# A nanobody against a DUF2283 domain-containing protein

The binder covers a patch of strands and an adjoining loop on a DUF2283 domain-containing protein from unclassified Spirochaetota. This surface mixes hydrophobic side chains with aspartates and arginine. All structures and effects described here are computed, and none rests on a binding measurement.

Target sequence: MKNLIIRDDQISLDFAVIEGEDFNSLIYAEQKGVGQNIDAMDEKGNTLTLRIDSIIDGRMVVQITEMIPPAKKPRA

Starting nanobody: QVQLVESGGGLVQAGGSLRLSCAASGSIGIIRFTGWYRQAPGKQRELVAAILYGRPPLYADSVKGRFTLSRDNAKNTVYLQMNSLKPEDTAVYYCNVPTIPDYWGQGTQVTVSS

Backbone model:
């Protein structure tokens, strides 16, 4: 999976919903399933580890199990 | 540690209604995620409805328009209103909050006769 970005509007606290093309890629190209981990990033540059909790038709509910902030921003 | 108790199951004729409750024991803060799952004999447990903090509920296509999630934060309870029930809805229903490790309630049997 190349450069999965999770937008803020997909996130609810430590959960997110993946649908559309990203869902199709995870399911059909990478054959991901419930209980497996996915690497991603959010819009703030945090590195995320996502665990697939459940698949509900064309939607995937994932739990953010790790969030690693980007390196300290340079002082402007 | 949070325990979840499902209730409200029973026997109902097709077209009928039931309301399931998922009550959390103890003091919990913000309900981050609560899922209603069902498991029919010989089938895998499936998510049918979910409520995420600050977002509209999610529903499986097979129950959309018939099932409605709601939450009462004062009672630490999530409700699943099931209307227009079909024999295909027959299953043990579970509510769950994903944790590590996961905790599952006893479930509540829903039986819909034709």
């Amino acid at each position: 999976m190349k450069n999965l970005i999770i937008r803020d509007d997909q996130i609810s606290l430590d959960f997110a919903v993946i649908e559309g093309e990203d869902f199709n890629s995870l399911i059909y190209a990478e054959q991901k399933g419930v209980g497996q981990n996915i690497d991603a990033m959010d819009e703030k540059g945090n590195t995320l580890t996502l665990r697939i909790d459940s698949i509900i038709d064309g939607r995937m509910v994932v739990q953010i199990t790790e969030m690693i902030p980007p390196a300290k921003k340079p002082r402007a | 540690q949070v325990q979840l108790v499902e209730s409200g199951g029973g026997l109902v004729q097709a077209g009928g209604s039931l309301r399931l409750s998922c009550a959390a024991s103890g003091s919990i803060g913000i309900i981050r995620f609560t899922g209603w799952y069902r498991q029919a004999p010989g089938k895998q447990r499936e998510l049918v409805a979910a409520i995420l903090y600050g977002r509209p509920p999610l529903y499986a296509d097979s129950v959309k328009g018939r099932f409605t999630l709601s939450r009462d934060n004062a009672k630490n309870t999530v409700y699943l209103q099931m209307n227009s029930l079909k024999p295909e809805d027959t299953a043990v229903y579970y509510c769950n909050v994903p944790t590590i490790p996961d905790y599952w309630g006893q479930g509540t049997q829903v039986t819909v006769s034709s």

Numbering runs sequentially along each chain and follows no antibody scheme. Each trial changes the parent, meaning the best binder up to that point. Substituted residues always belong to the binder.

## The loops facing the target's Ser12 and Phe15

Trial 1 puts leucine in place of Phe33, a CDR1 residue that rests against the target's Phe15 and Val61. The change is predicted to make binding weaker. The variant cannot be placed reliably on the target, so its contacts are unknown, and the parent stays.

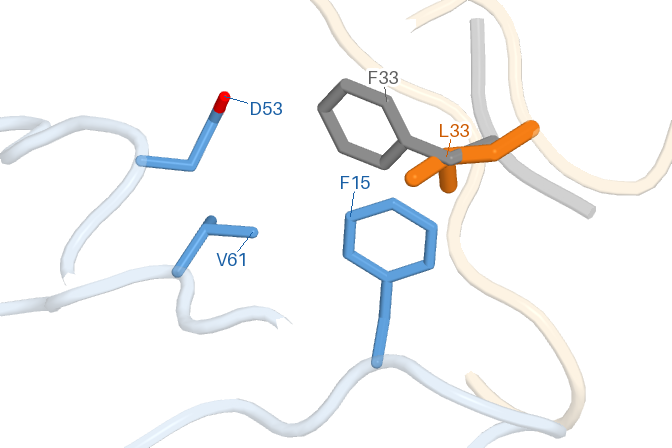
Leucine in place of Phe33, overlaid on the parent's pose near target Phe15, Asp53 and Val61, with the old side chain gray, the new one orange and target residues blue. Throughout, dashed lines are the polar contacts of just the one model drawn; the text counts only contacts that most of the models share.

In trial 2 the binder receives methionine in place of Arg55, which reaches from CDR2 to touch the target's Ser12 and hydrogen-bond to its Asp9 backbone. What follows for predicted binding is essentially no net effect. Methionine lies along target Gln10, Ile11, Ser12 and Val17, but the Asp9 bond is lost, as is one from binder Tyr37 to target Asp53. Gains and losses may cancel, and the change is not kept.

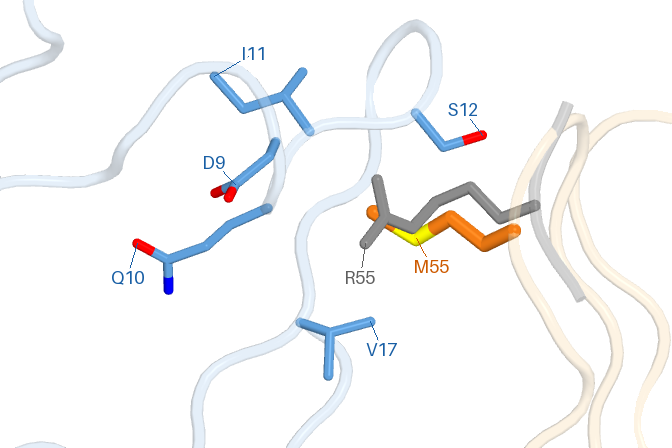
Methionine in place of Arg55, with target Asp9 through Ser12 and Val17.

## CDR3 and the far end of CDR2

Trial 3 combines valine in place of Tyr59, tyrosine in place of Pro98 and asparagine in place of Pro101. Tyr59 makes a backbone hydrogen bond to the target's Arg59, Pro98 touches its Phe15 and Asp53, and Pro101 has no lasting contact. This variant is expected to bind better and becomes the parent. Tyr98 meets target Phe15 and hydrogen-bonds to Gln63, Val59 grazes target Ile56 and Asp57, and Asn101 stays clear. Tyrosine's ring and hydroxyl plausibly suit this mixed surface, although no single change can take the credit.

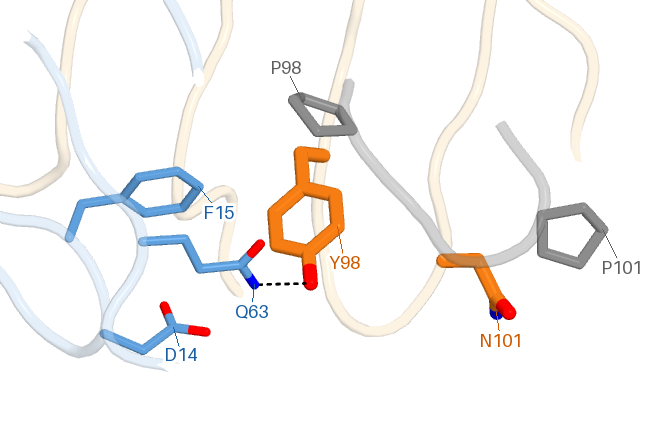
Tyrosine in place of Pro98 and asparagine in place of Pro101, with the old binder overlaid on the new pose near target Asp14, Phe15 and Gln63.

Trial 4 tests glutamine in place of Leu58, a CDR2 residue lying against the target's Ile56. The prediction is greatly reduced binding, with no dependable pose. A polar amide is probably a poor partner for isoleucine, and Leu58 stays.

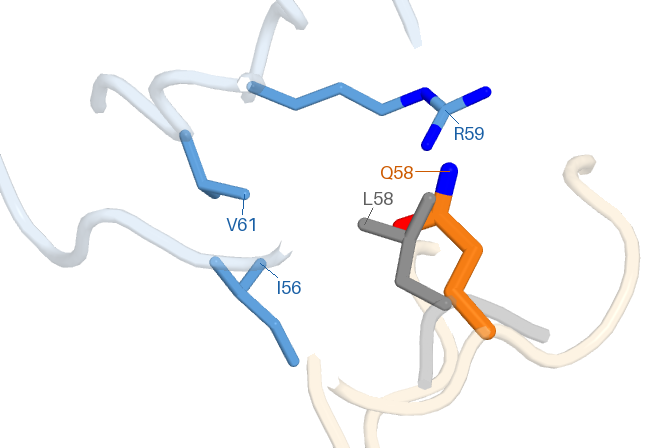
Glutamine in place of Leu58, overlaid on the parent's pose near target Ile56, Arg59 and Val61.

Trial 5 introduces valine in place of Tyr53, isoleucine in place of Leu58 and tryptophan in place of Tyr98. Tyr53 touches the target's Leu13 and makes a backbone hydrogen bond to its Ser12, while Leu58 meets target Ile56 and Tyr98 meets target Phe15 and Gln63. Together the changes make predicted binding much weaker, and all are dropped. No clear binding arrangement emerges. Each new side chain is largely nonpolar, so shape may be the difficulty, but the position responsible is unknown.

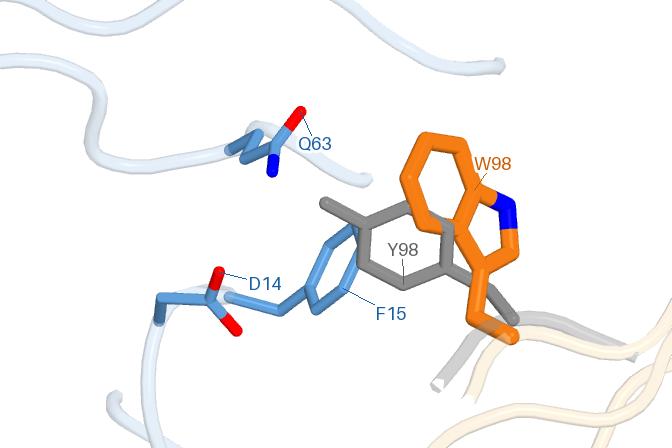
Tryptophan in place of Tyr98, overlaid on the parent's pose near target Asp14, Phe15 and Gln63.

In trial 6 the binder takes lysine in place of Val59, which only brushes the target's Ile56 and Asp57. The computed result is impaired binding, and the parent stands. The variant's position is uncertain, though a positive charge may be unwelcome near the target's Arg59.

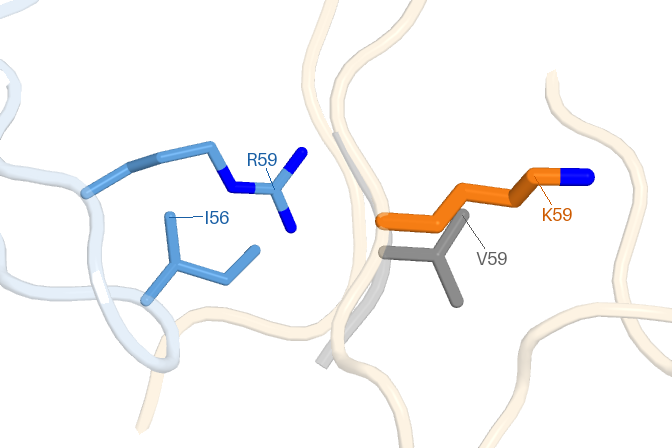
Lysine in place of Val59, with target Ile56 and Arg59.

## CDR1 and CDR2 across the target's strands

Trial 7 returns to leucine in place of Phe33, whose ring still contacts the target's Phe15 and Val61. This time the variant is predicted to bind better, and it becomes the parent. Leu33 keeps the Phe15 contact, and binder Leu52 now also reaches target Ala16 and Val17. The smaller side chain may let CDR2 settle closer. Since the parents of trials 1 and 7 differ only at positions 59, 98 and 101, the benefit appears to depend on one or more of those changes.

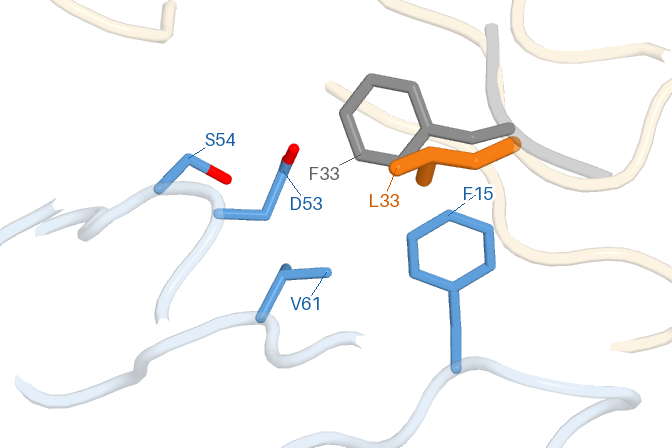
Leucine in place of Phe33, with target Phe15, Asp53, Ser54 and Val61.

Trial 8 examines phenylalanine in place of Leu52, tryptophan in place of Tyr53 and leucine in place of Val59. Leu52 nestles among the target's Ser12, Phe15, Ala16, Val17 and Val61. Tyr53 engages target Ser12 and Leu13, and the Val59 backbone now hydrogen-bonds to target Arg59. The prediction is sharply reduced binding, and the set is discarded. No trustworthy pose is available, but every change adds bulk, which suggests crowding.

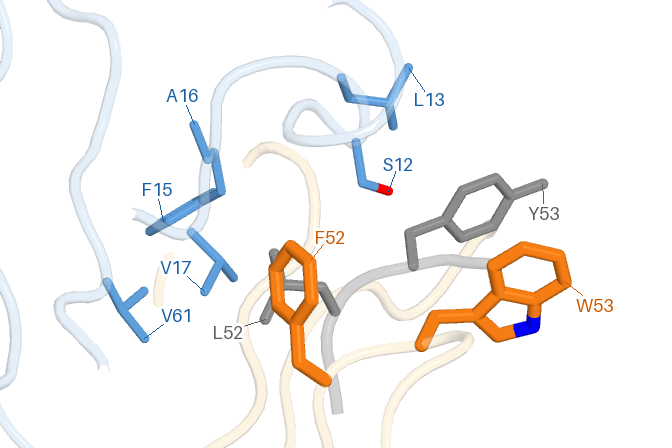
Phenylalanine in place of Leu52 and tryptophan in place of Tyr53, with target Ser12, Leu13, Phe15, Ala16, Val17 and Val61.

Trial 9 puts glycine in place of Val59, the backbone partner of the target's Arg59. This makes modelled binding weaker, so valine stays. The hydrogen bond survives, and the contacts do not explain the loss. Glycine's flexibility may leave this stretch less well ordered.

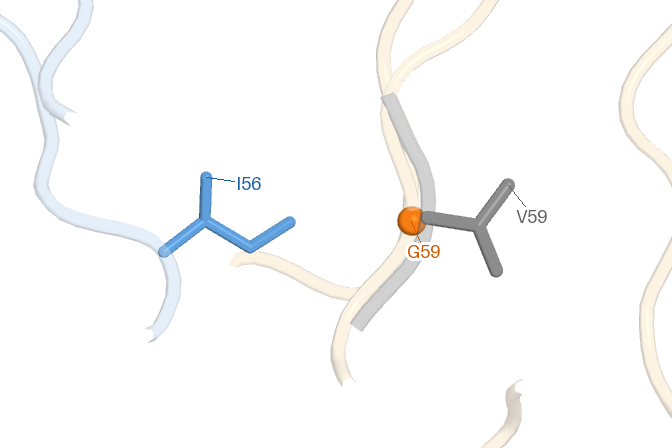
Glycine in place of Val59, with target Ile56.

In trial 10 the binder again receives methionine in place of Arg55, which still touches the target's Ser12 and bonds to its Asp9 backbone. Enhanced binding is predicted, and the change is carried forward. Met55 keeps only the Ser12 contact, so new contacts do not account for the gain. An uncharged side chain may be easier to shield from water here, although the neutral result of trial 2 shows that any advantage depends on the rest of the binder.

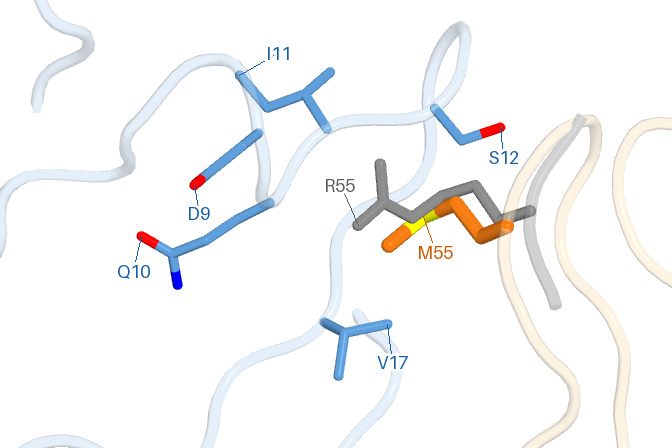
Methionine in place of Arg55, beside target Asp9, Gln10, Ile11, Ser12 and Val17.

Trial 11 combines leucine in place of Arg32, aspartate in place of Leu33 and histidine in place of Tyr53. Arg32 lies along the target's Leu13, Asp14 and Phe15 and forms a salt bridge with Asp14. Leu33 now touches both target Phe15 and Val61, and Tyr53 engages target Ser12 and Leu13. The variant is expected to bind far worse and is rejected. It has no well-defined pose. Removing the salt bridge and putting a charge against hydrophobic residues are both plausible causes.

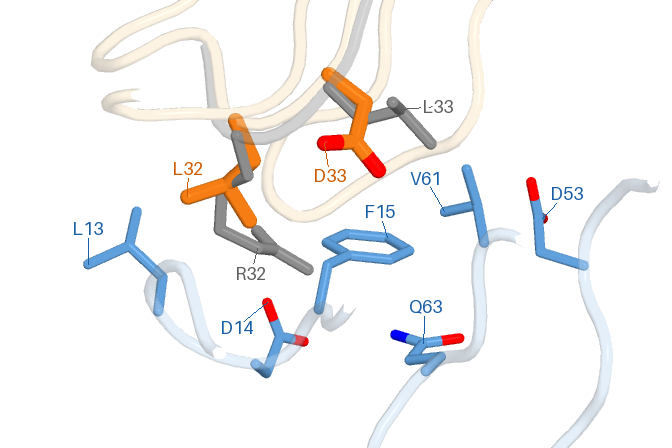
Leucine in place of Arg32 and aspartate in place of Leu33, overlaid on the parent's pose near target Leu13, Asp14, Phe15 and Val61.

Trial 12 tests phenylalanine in place of Leu58, which now sits against the target's Val17 as well as Ile56. The calculation points to greatly reduced binding and gives no reliable placement, so leucine remains. With glutamine also disfavored, this site seems to need both nonpolar character and a shape close to leucine's.

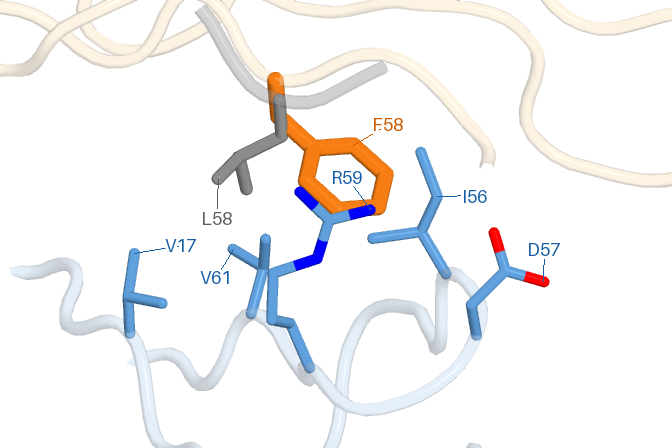
Phenylalanine in place of Leu58, overlaid on the parent's pose near target Val17, Ile56 and Val61.

## CDR3 beside the target's Asp53

Trial 13 puts glutamate in place of Asp102, a CDR3 residue with no persistent target contact. The change makes predicted binding stronger and passes into the parent. Glu102 lies near the target's Asp53, a pairing of negative charges that should not help in itself. However, binder Tyr98 gives up its hydrogen bond to target Gln63 and instead touches and bonds to that Asp53. The benefit may therefore be indirect, through the positioning of CDR3.

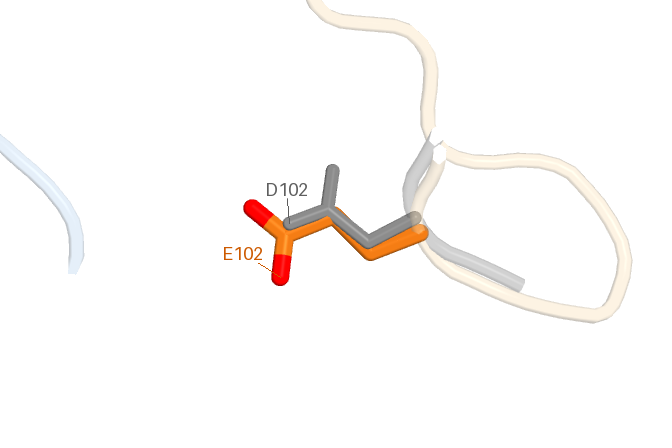
Glutamate in place of Asp102, with no target residue near enough to be drawn.

In trial 14 the binder takes arginine in place of Tyr98, which contacts the target's Phe15 and hydrogen-bonds to its Asp53. Severe impairment follows in the prediction, and tyrosine is retained. Arg98 still touches Phe15 and forms a salt bridge with Asp53, but it also approaches the target's Arg51, and binder Leu52 loses target Ala16. The salt bridge apparently cannot make up for the lost ring, and charge repulsion may add to the cost.

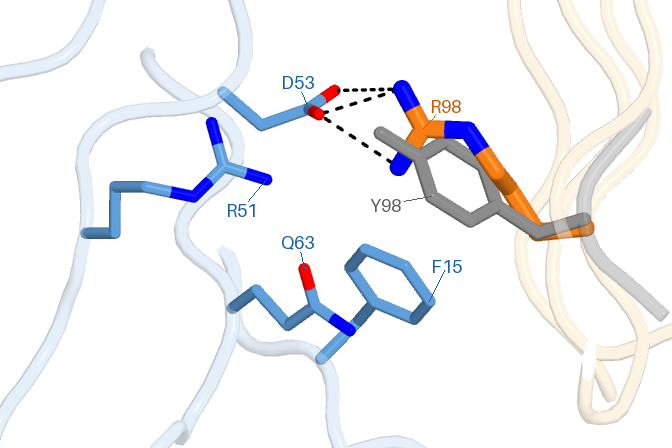
Arginine in place of Tyr98, with target Phe15, Arg51, Asp53 and Gln63.

## The target's Ser12 to Val17 segment and its surroundings

Trial 15 introduces methionine in place of Leu52, which contacts the target's Ser12, Phe15, Ala16, Val17 and Val61. The variant is expected to bind about the same, and the parent is unchanged. Met52 keeps Ser12, Phe15 and Ala16 but loses the valines. A flexible nonpolar side chain of similar size seems an adequate substitute.

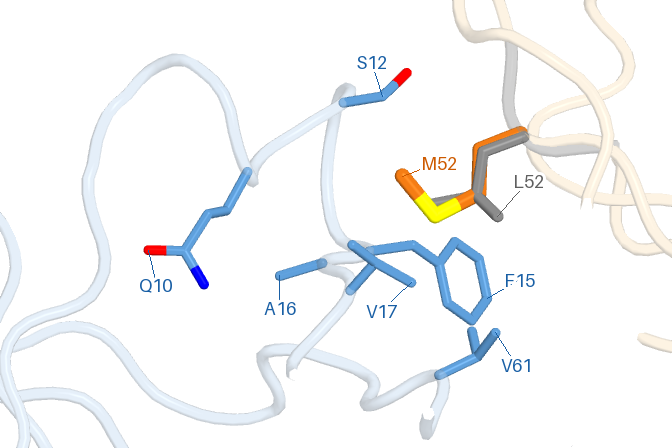
Methionine in place of Leu52, with target Ser12, Phe15, Ala16, Val17 and Val61.

Trial 16 examines tyrosine in place of Arg32, which runs along the target's Leu13 to Phe15 and pairs with Asp14. The prediction is a large reduction in binding, with the pose unresolved, so arginine stays. Tyrosine cannot form the salt bridge, and its rigid ring may follow this surface less well.

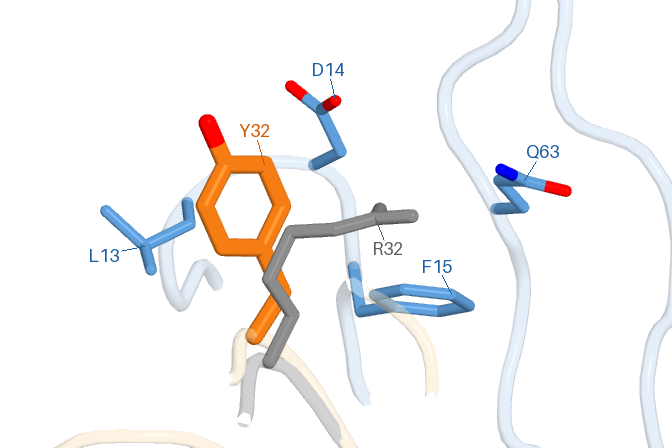
Tyrosine in place of Arg32, with target Leu13, Asp14, Phe15 and Gln63.

Trial 17 combines valine in place of Leu52, glycine in place of Tyr53 and tryptophan in place of Tyr98. The old residues engage, respectively, the target's hydrophobic patch around Phe15, its Ser12 and Leu13, and its Phe15 and Asp53. The changes make computed binding weaker and are not kept. Val52 loses target Ser12 and Ala16, while Gly53 loses target Leu13, and binder Gly54 takes over the backbone bond to Ser12. Trp98 still meets target Phe15 and bonds to Asp53. Thinner packing by CDR2 is a likely cause, though tryptophan's effect is not isolated.

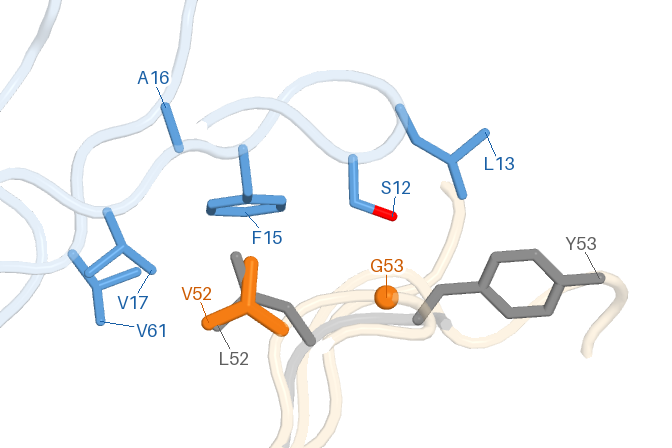
Valine in place of Leu52 and glycine in place of Tyr53, with target Ser12, Leu13, Phe15, Ala16, Val17 and Val61.

In trial 18 the binder receives arginine in place of Tyr98, leucine in place of Ile100 and serine in place of Glu102. Tyr98 engages the target's Phe15 and Asp53, Ile100 makes no consistent contact, and Glu102 lies near target Asp53. The predicted consequence is major impairment, and the parent is retained. Arg98 again pairs with target Asp53, while Leu100 and Ser102 stay off the surface. Binder Asp61 gains a salt bridge to target Arg59, but Leu33 loses target Val61 and Leu52 loses target Ala16. Trial 14 suggests that the arginine alone could explain the decline.

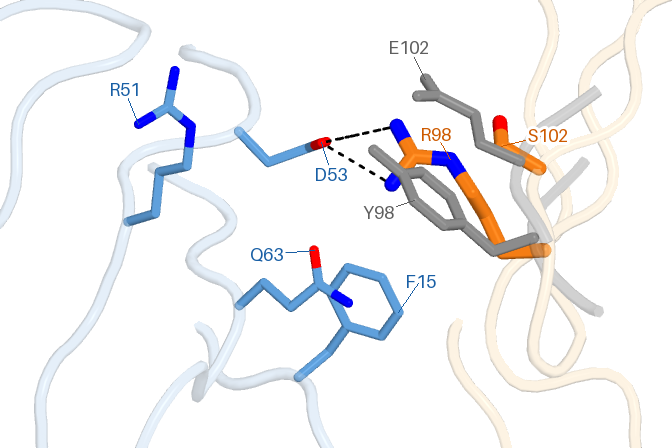
Arginine in place of Tyr98 and serine in place of Glu102, with target Phe15, Arg51, Asp53 and Gln63.

Trial 19 introduces lysine in place of Ile30, glutamine in place of Arg32 and methionine in place of Tyr53. Ile30 skims the target's Leu13, Arg32 forms the salt bridge to its Asp14, and Tyr53 engages its Ser12 and Leu13. This variant is expected to bind worse and is set aside. Lys30 and Met53 reproduce the old contacts, and Gln32 hydrogen-bonds to the side chain and backbone of target Asp14. Neutral hydrogen bonds may be a weaker substitute for the charge pair, although the other changes could contribute.

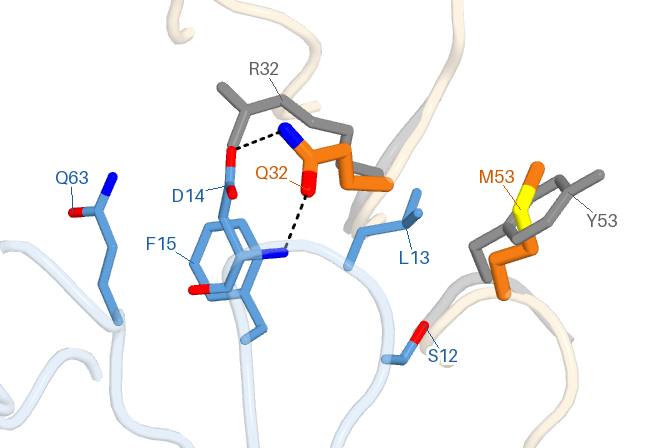
Glutamine in place of Arg32 and methionine in place of Tyr53, with target Ser12, Leu13, Asp14, Phe15 and Gln63.

## The complete interface

The best design overall comes from trial 13 and carries Leu33, Met55, Val59, Tyr98, Asn101 and Glu102. It is predicted to bind far better than the starting nanobody, and its interface is modelled with confidence.

Final sequence: QVQLVESGGGLVQAGGSLRLSCAASGSIGIIRLTGWYRQAPGKQRELVAAILYGMPPLVADSVKGRFTLSRDNAKNTVYLQMNSLKPEDTAVYYCNVYTINEYWGQGTQVTVSS

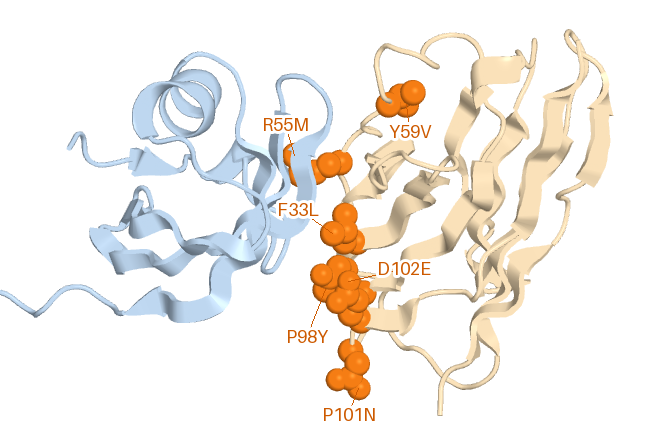
The final complex, with the target pale blue, the binder pale orange and side chains that differ from the start shown as orange spheres.

The predictions favor medium-sized nonpolar side chains over the target's Phe15, Val17, Ile56 and Val61. Binder Leu33, Leu52 and Leu58 supply these, with methionine tolerated at 52 and framework Leu47 and Ala60 also covering Ile56. At the margins, they favor Arg32 paired with target Asp14 and Tyr98 bridging target Phe15 and Asp53. Tyr53 and Val59 provide backbone hydrogen bonds to target Ser12 and Arg59, though position 53 is never changed alone. Glu102 appears to help indirectly, and Leu33 and Met55 help only once other changes are present.

The predictions disfavor removing the positive charge at binder position 32, glutamine or phenylalanine at 58, lysine or glycine at 59, and arginine at 98. Changing several CDR2 side chains together, whether to larger or smaller ones, also fares poorly in the combinations tested. On this surface, a new salt bridge is not expected to compensate for a poorer fit around the target's Phe15.